Scientist: How does a binder grip a patch where acidic helical side chains sit beside aromatic and aliphatic ones? The target is the KANL3/Tex30 alpha/beta hydrolase-like domain-containing protein from Candidatus Woesebacteria, and the binder is a nanobody, numbered sequentially along its chain.

The target sequence is MNLILLGGNGVDNKDWIEEIELILKPYFKSTQIQYYDHWKSGTELINLNKEVDKLIKNINLKAKYIIFAKSVGSLVATKAIFDEKILPIKCFFVGVPVHWAYKHNFDINKWFKNLKVPLTIIQHTNDPITSAKELKIFLKAEGVINYNLVEWPGNDHFYKELDRIKTFVINTAK

The starting nanobody is QVQLVESGGGLVQAEGSLRLSCLVSGDVPDVFSEGWYRQAPGKQREFVARILFSGRLKYADSVRGRFTISKDNSKKTLYLQMGSLQPEDTAVYYCRLAAYLPYWGQGTQVTVSS

Modelled complex:
Amino acid sequence: MNLILLGGNGVDNKDWIEEIELILKPYFKSTQIQYYDHWKSGTELINLNKEVDKLIKNINLKAKYIIFAKSVGSLVATKAIFDEKILPIKCFFVGVPVHWAYKHNFDINKWFKNLKVPLTIIQHTNDPITSAKELKIFLKAEGVINYNLVEWPGNDHFYKELDRIKTFVINTAK
Amino acid sequence: QVQLVESGGGLVQAEGSLRLSCLVSGDVPDVFSEGWYRQAPGKQREFVARILFSGRLKYADSVRGRFTISKDNSKKTLYLQMGSLQPEDTAVYYCRLAAYLPYWGQGTQVTVSS
């Protein structure tokens, strides 16, 4: 099983996704991080369309793959699925950023509305960007039914529980 | 309010050493990383070193082996020990906390003469 890793918007998410890759690498045939262009250029905001185009060029679409995505990475994944450019076996999302997407005029409602790919989502109860309760309401409103929302206690958007995330991904990727 | 105050900058000859300090005060939130960045005249701000929440240390390739990042939680101070300084290390050095929104210090000038 190949694992595609998509980090969040800020350059600090480069470190986060690299720590995740380090601990997950032994359990997958291959792991691959998409390094966003804005992390290198120093601009503050992802170019979502360009990152979707880059993702398609860089993954082996003929192989079976899972997407693991933090925050904004979930927008890259869902837009690519919505555009019918990728079809992962399943997705793991951590900290889906509904209100951040609204603030930056990303059409997250549209991209989730027809999403049938199996989802597992880890969300902190009081994530300051989108609480677990707000996310459940969002998923219901957009008609997403093939999901498992896993709520963990927490009031941050960092998701420092690396070992817990590792164990959960390994056990549910079988 | 969170405040970051850098100190320890100055003028030093090539091959010299400096120790930068960043005093962190106020209601410090949980952070993803703590680190140092620098900006030379006419260039973009660039990463130097950071301590991740996991405890792992990261360094820019240009400073690896010459600079050491550390922290003292009891003093709420982040350090950058800079050795084997070269003129190319001349920059304003900034302390940064990667919280939900990043916090930056005011910067401290480091000037390395040949």

Colleague: It must reconcile charge pairing with nonpolar contact. The target's helices present D12, N13, D15, W16, E18, E19, L22 and L162, while loops supply D156, F158 and K160. All structures and binding outcomes here are computed, with nothing measured. Each mutant is built on and compared with the incumbent, the best design so far.

Scientist: In the binder, D30 of CDR1 rests on target F158 near the like-charged D156, and R96 of CDR3 forms a salt bridge with target D12. What's the binding verdict on D30Y+R96Y?

Colleague: Unfavorable: much weaker predicted binding, with no reliable pose. Losing the D12 pairing may hurt, but the swaps can't be separated.

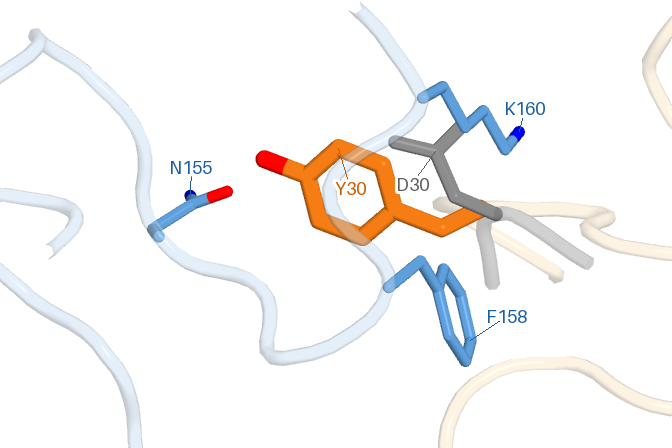
D30Y overlaid on the earlier pose, with the old side chain gray, the new one orange, and target N155, F158 and K160 blue. The close-ups each come from a single predicted structure, whose polar contacts are dashed; a bond that most other predictions lack is treated as absent in the text.

Scientist: In CDR1, V31's backbone hydrogen-bonds to target K160, and F32 lies against target D12, D15, W16 and F158. Say whether V31S+F32W raises binding.

Colleague: It doesn't; predicted binding falls sharply, and the placement is uncertain. Tryptophan might crowd that spot, though serine could share the blame.

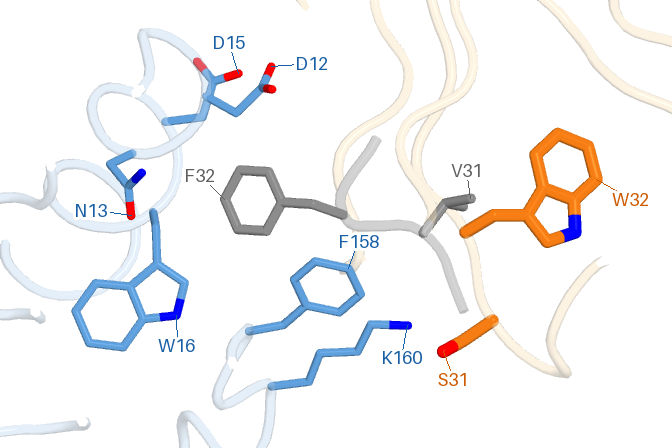
V31S+F32W overlaid on the earlier pose, near target D12, W16, F158 and K160.

Scientist: L52 in CDR2 touches target D15 and E19. Is binding increased, decreased or unchanged by L52I?

Colleague: Greatly increased, in the prediction, so this becomes the incumbent. I52 touches the same residues, binder S54 now also nestles against E19, and V31 loses its hydrogen bond. Branching nearer the backbone may seat the loop better on the helix.

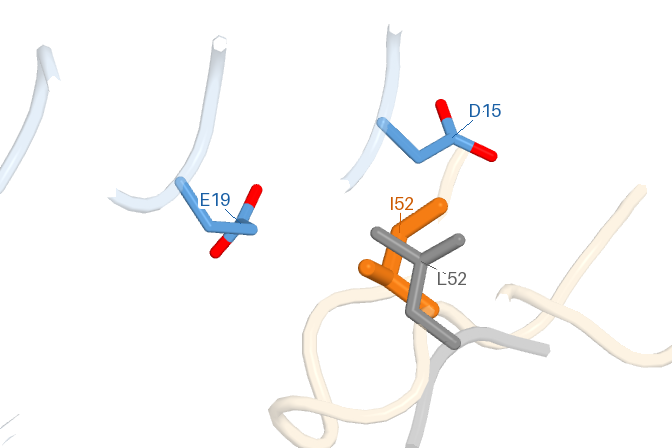
L52I beside target D15 and E19.

Scientist: P102 in CDR3 has no lasting target contact. After P102A, does the nanobody bind more or less avidly?

Colleague: Less avidly, the model suggests. Alanine makes no lasting contact either, so contacts don't explain it. Proline's rigidity may help shape the loop.

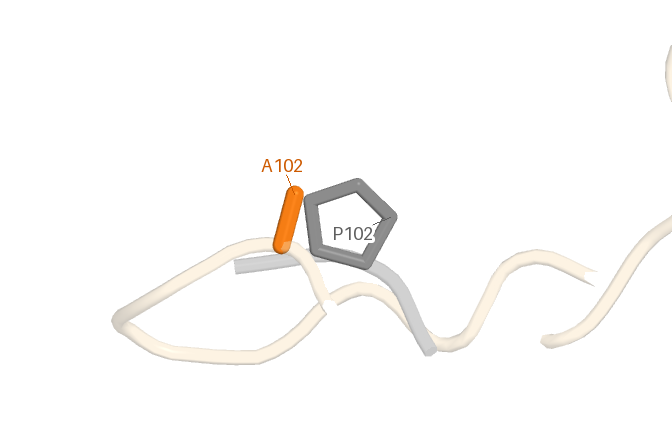
P102A, with no target residue close enough to draw.

Scientist: V31 now grazes target F158 and K160, while F32 contacts target D12, N13, W16 and F158. F53 in CDR2 lies against target W16, E19, F158, K160 and L162. Does V31T+F32Y+F53S push affinity up or down?

Colleague: Far down, by prediction, with no trustworthy pose. Serine probably can't fill F53's largely nonpolar seat, although that swap isn't isolated.

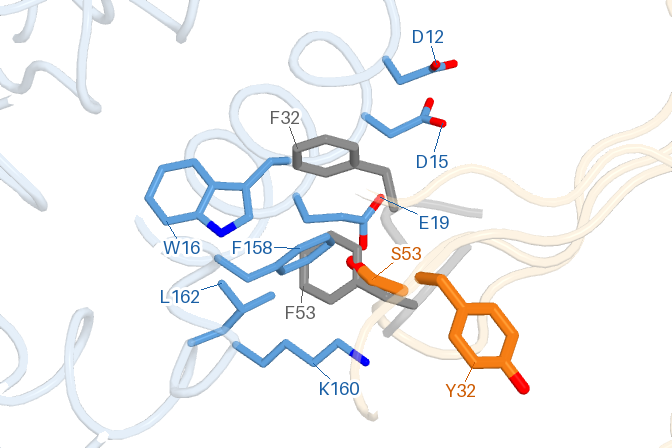
F32Y and F53S overlaid on the earlier pose, near target D12, W16, F158 and L162.

Scientist: Take F32 alone, with those same neighbors. Comment on whether F32R favors or disfavors binding.

Colleague: It disfavors predicted binding. R32 forms a salt bridge with target D12 and keeps F158, but leaves N13 and W16. V31 regains its hydrogen bond, while binder D30, R56 and A98 lose packing against target F158, L22 and D12, respectively. In this setting, the charge pair apparently doesn't repay the lost packing.

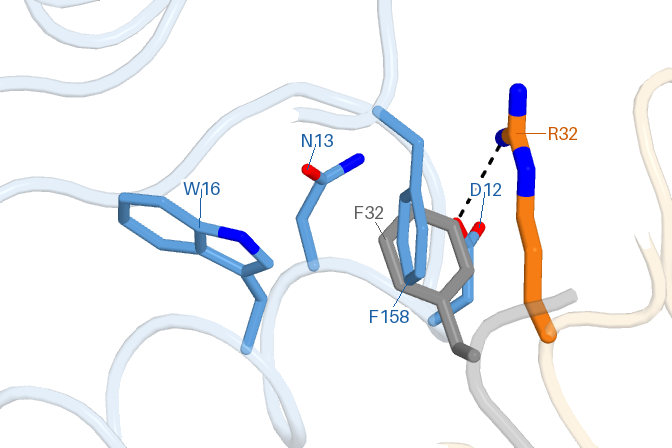
F32R among target D12, N13, W16 and F158.

Scientist: The binder's Y100, in CDR3, has no persistent contact in the incumbent. What's the verdict on Y100M?

Colleague: Indifferent: no real change in predicted binding. Methionine reaches target F158, but that seems to add little. Tyrosine stays.

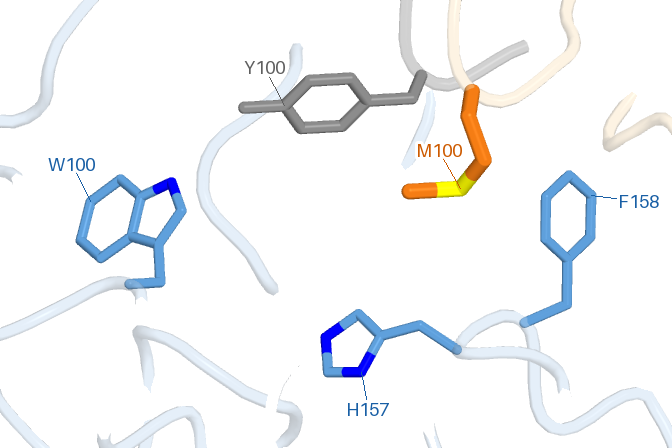
Binder Y100M near target W100, H157 and F158.

Scientist: D30, still near target D156, now touches F158 and forms a salt bridge with K160. F32 sits by target W16 and F158, and R96 pairs with target D12. Does D30L+F32L+R96E raise binding?

Colleague: No, the model has it dropping steeply, without a dependable pose. Glutamate could repel D12, and the leucines give up a charge pair and an aromatic ring. Their shares are unknown.

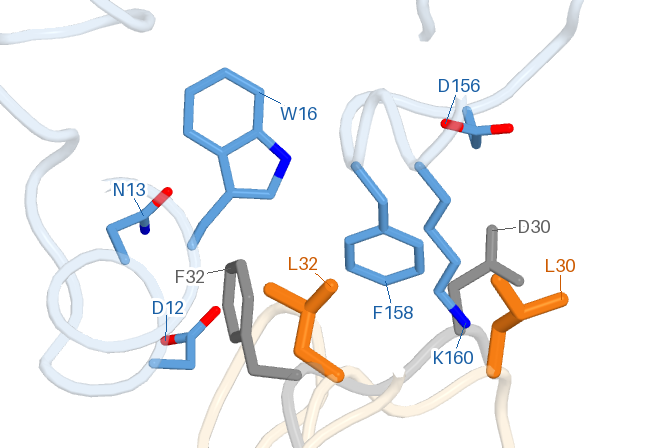
D30L and F32L near target D12, W16, D156, F158 and K160.

Scientist: R50 in CDR2 pairs with target D15, F53 covers the patch around target W16, and R96 pairs with target D12. How would you classify the effect of R50W+F53Y+R96L on binding?

Colleague: Greatly decreased, as computed, and the pose is unresolved. Stripping arginines from an acidic helix is a plausible cause; the tyrosine can't be judged separately.

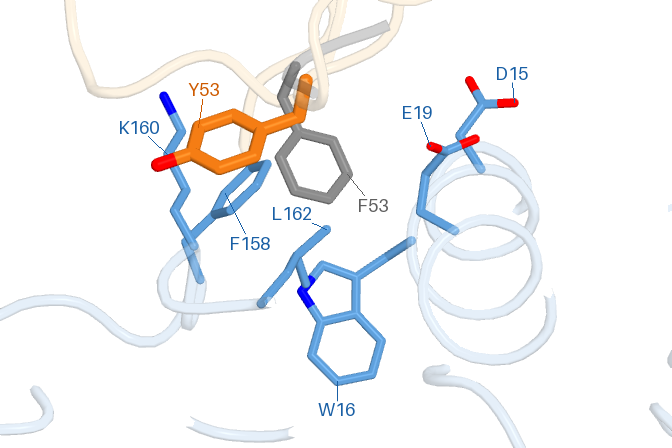
F53Y overlaid on the earlier pose, near target W16, E19, F158, K160 and L162.

Scientist: V31 only brushes target F158 and K160. With V31Y, is binding more or less avid?

Colleague: Apparently neither; predicted binding looks unchanged. Y31 hydrogen-bonds to K160 through its backbone, which needs no particular side chain. Valine stays.

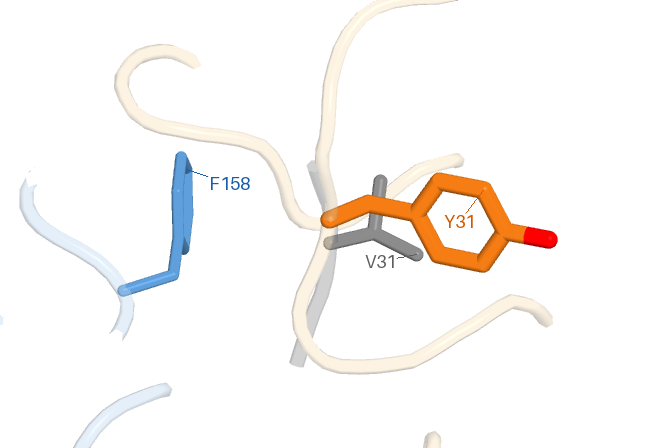
V31Y beside target F158.

Scientist: D30 contacts target F158 and K160, S33 in CDR1 skims target D15, and I52 meets target D15 and E19. Which way does D30A+S33T+I52L push affinity?

Colleague: Sharply down, the model says, with no convincing pose. It undoes the helpful isoleucine, but the starting design docks with leucine, so the other swaps probably contribute.

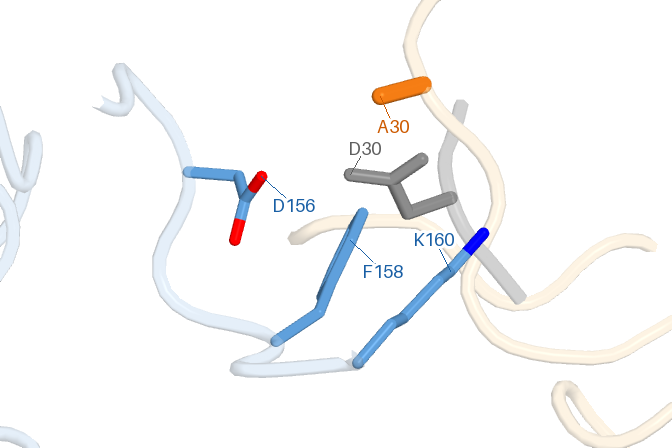
D30A near target D156, F158 and K160.

Scientist: Consider D30 alone, paired with target K160 and close to D156. Does D30S favor binding or disfavor it?

Colleague: It disfavors it in the prediction. Serine keeps target F158 and removes the like-charge encounter, but loses K160 altogether, perhaps because it is too short.

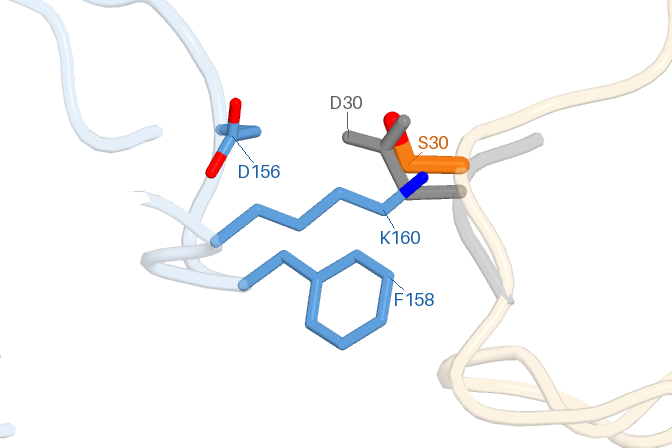
D30S near target D156, F158 and K160.

Scientist: F32 adjoins target D12, N13, W16 and F158, S33 is just within reach of target D15, and I52 rests on target D15 and E19. Your verdict on F32N+S33H+I52R?

Colleague: Unfavorable: far weaker predicted binding, and no settled pose. Arginine might seem suited to those acids, but replacing both hydrophobic side chains may ruin the fit. No swap is singled out.

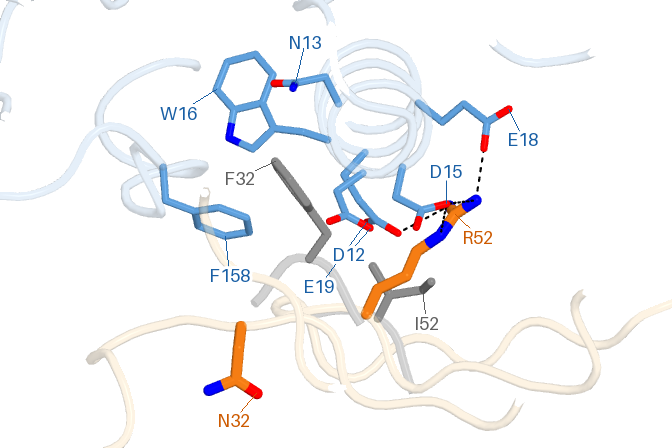
F32N and I52R near target D12, D15, W16, E19 and F158.

Scientist: D30 lies between target D156, F158 and K160, while S54 in CDR2 touches and hydrogen-bonds to target E19. Tell me whether D30N+S54T raises binding.

Colleague: It does in the model, giving a new incumbent. N30 touches F158 and K160 without the salt bridge, and T54 keeps both interactions with E19. V31's backbone bond returns, while R56 leaves target L22. Asparagine may keep aspartate's reach without repelling D156, or threonine may steady its loop; either could be responsible.

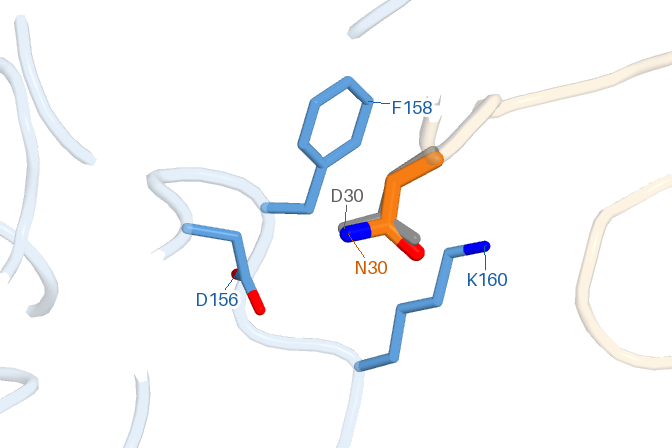
D30N near target D156, F158 and K160.

Scientist: F32 still meets target D12, N13, W16 and F158. E34 in CDR1 and L101 in CDR3 make no regular target contact. Does F32R+E34I+L101R leave binding increased, decreased or unchanged?

Colleague: Increased, by prediction, and all three swaps join the incumbent. R32 lies against D12 and F158 and hydrogen-bonds to N13. F53 picks up contact with target F158, while N30 and V31 lose their links to target K160. I34 and R101 stay off the target. Since F32R alone fares worse in the earlier background, context seems to matter. The more positive overall charge may suit this acidic site.

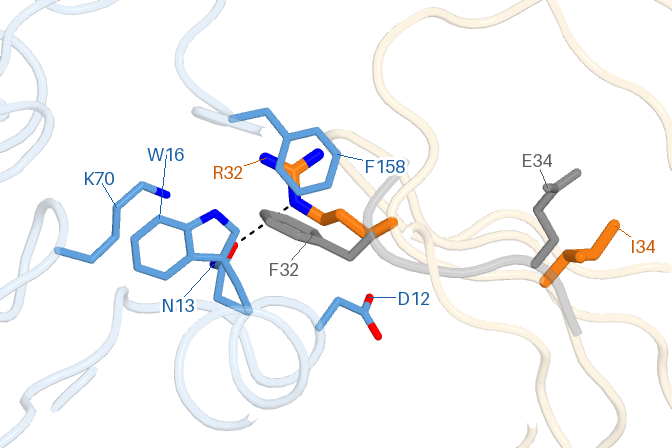
F32R and E34I near target D12, N13, W16, K70 and F158.

Scientist: R96 retains its salt bridge with target D12. After R96G, does the nanobody bind more or less avidly?

Colleague: Much less avidly, the prediction indicates. Glycine makes no stable contact, N30 slips off target F158, and A98 leaves D12. This single swap suggests that the arginine anchors its surroundings, although glycine's flexibility could also hurt.

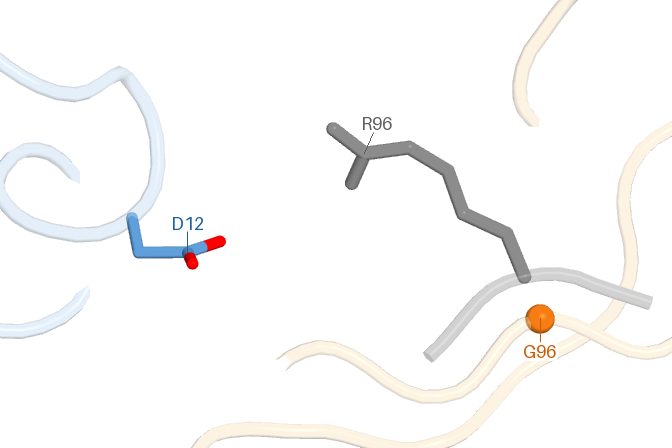
R96G near target D12.

Scientist: T54 touches and hydrogen-bonds to target E19, and A98 in CDR3 sits against target D12. I'd welcome your opinion on whether T54I+A98D moves affinity up or down.

Colleague: A long way down, as modelled, with no credible pose. Isoleucine lacks the hydroxyl for E19, and aspartate would face another acid. Either might account for it.

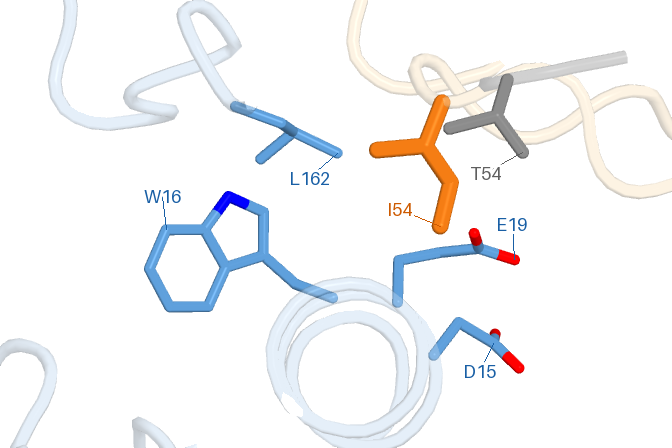
T54I near target D15, W16, E19 and L162.

Scientist: Which design comes out best overall?

Colleague: The one carrying D30N+F32R+E34I+L52I+S54T+L101R. Its predicted binding is far better than the start's, and its interface is modelled with confidence.

Its sequence is QVQLVESGGGLVQAEGSLRLSCLVSGDVPNVRSIGWYRQAPGKQREFVARIIFTGRLKYADSVRGRFTISKDNSKKTLYLQMGSLQPEDTAVYYCRLAAYRPYWGQGTQVTVSS

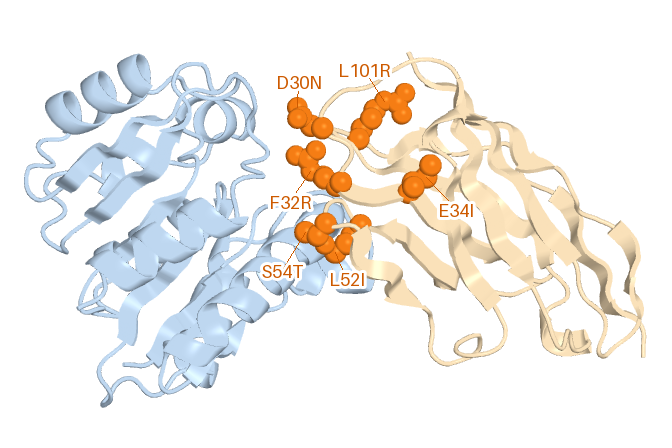
The final complex, with the target pale blue, the binder pale orange, and side chains differing from the start as orange spheres.

Scientist: So what does this target want from a binder?

Colleague: The predictions favor positive side chains along the acidic helix: binder R96 for target D12, R50 for D15, K58 for D15 and E18, and R56 for E19. Only R96 among these is tested alone. They also favor isoleucine at binder position 52, against D15 and E19. The best model has a hydroxyl at 54 for E19, a small neutral residue at 98 beside D12, and phenylalanine at 53 across target W16, F158 and L162.

In CDR1, asparagine at 30 and arginine at 32 contact target F158, but each is favored only alongside other swaps. Binder positions 31 and 100 appear to tolerate some change. The predictions argue against removing R96, shortening position 30 to serine or replacing P102 with alanine. More tentatively, they discourage placing acids opposite target D12 or trading the binder's central hydrophobic residues for small polar ones.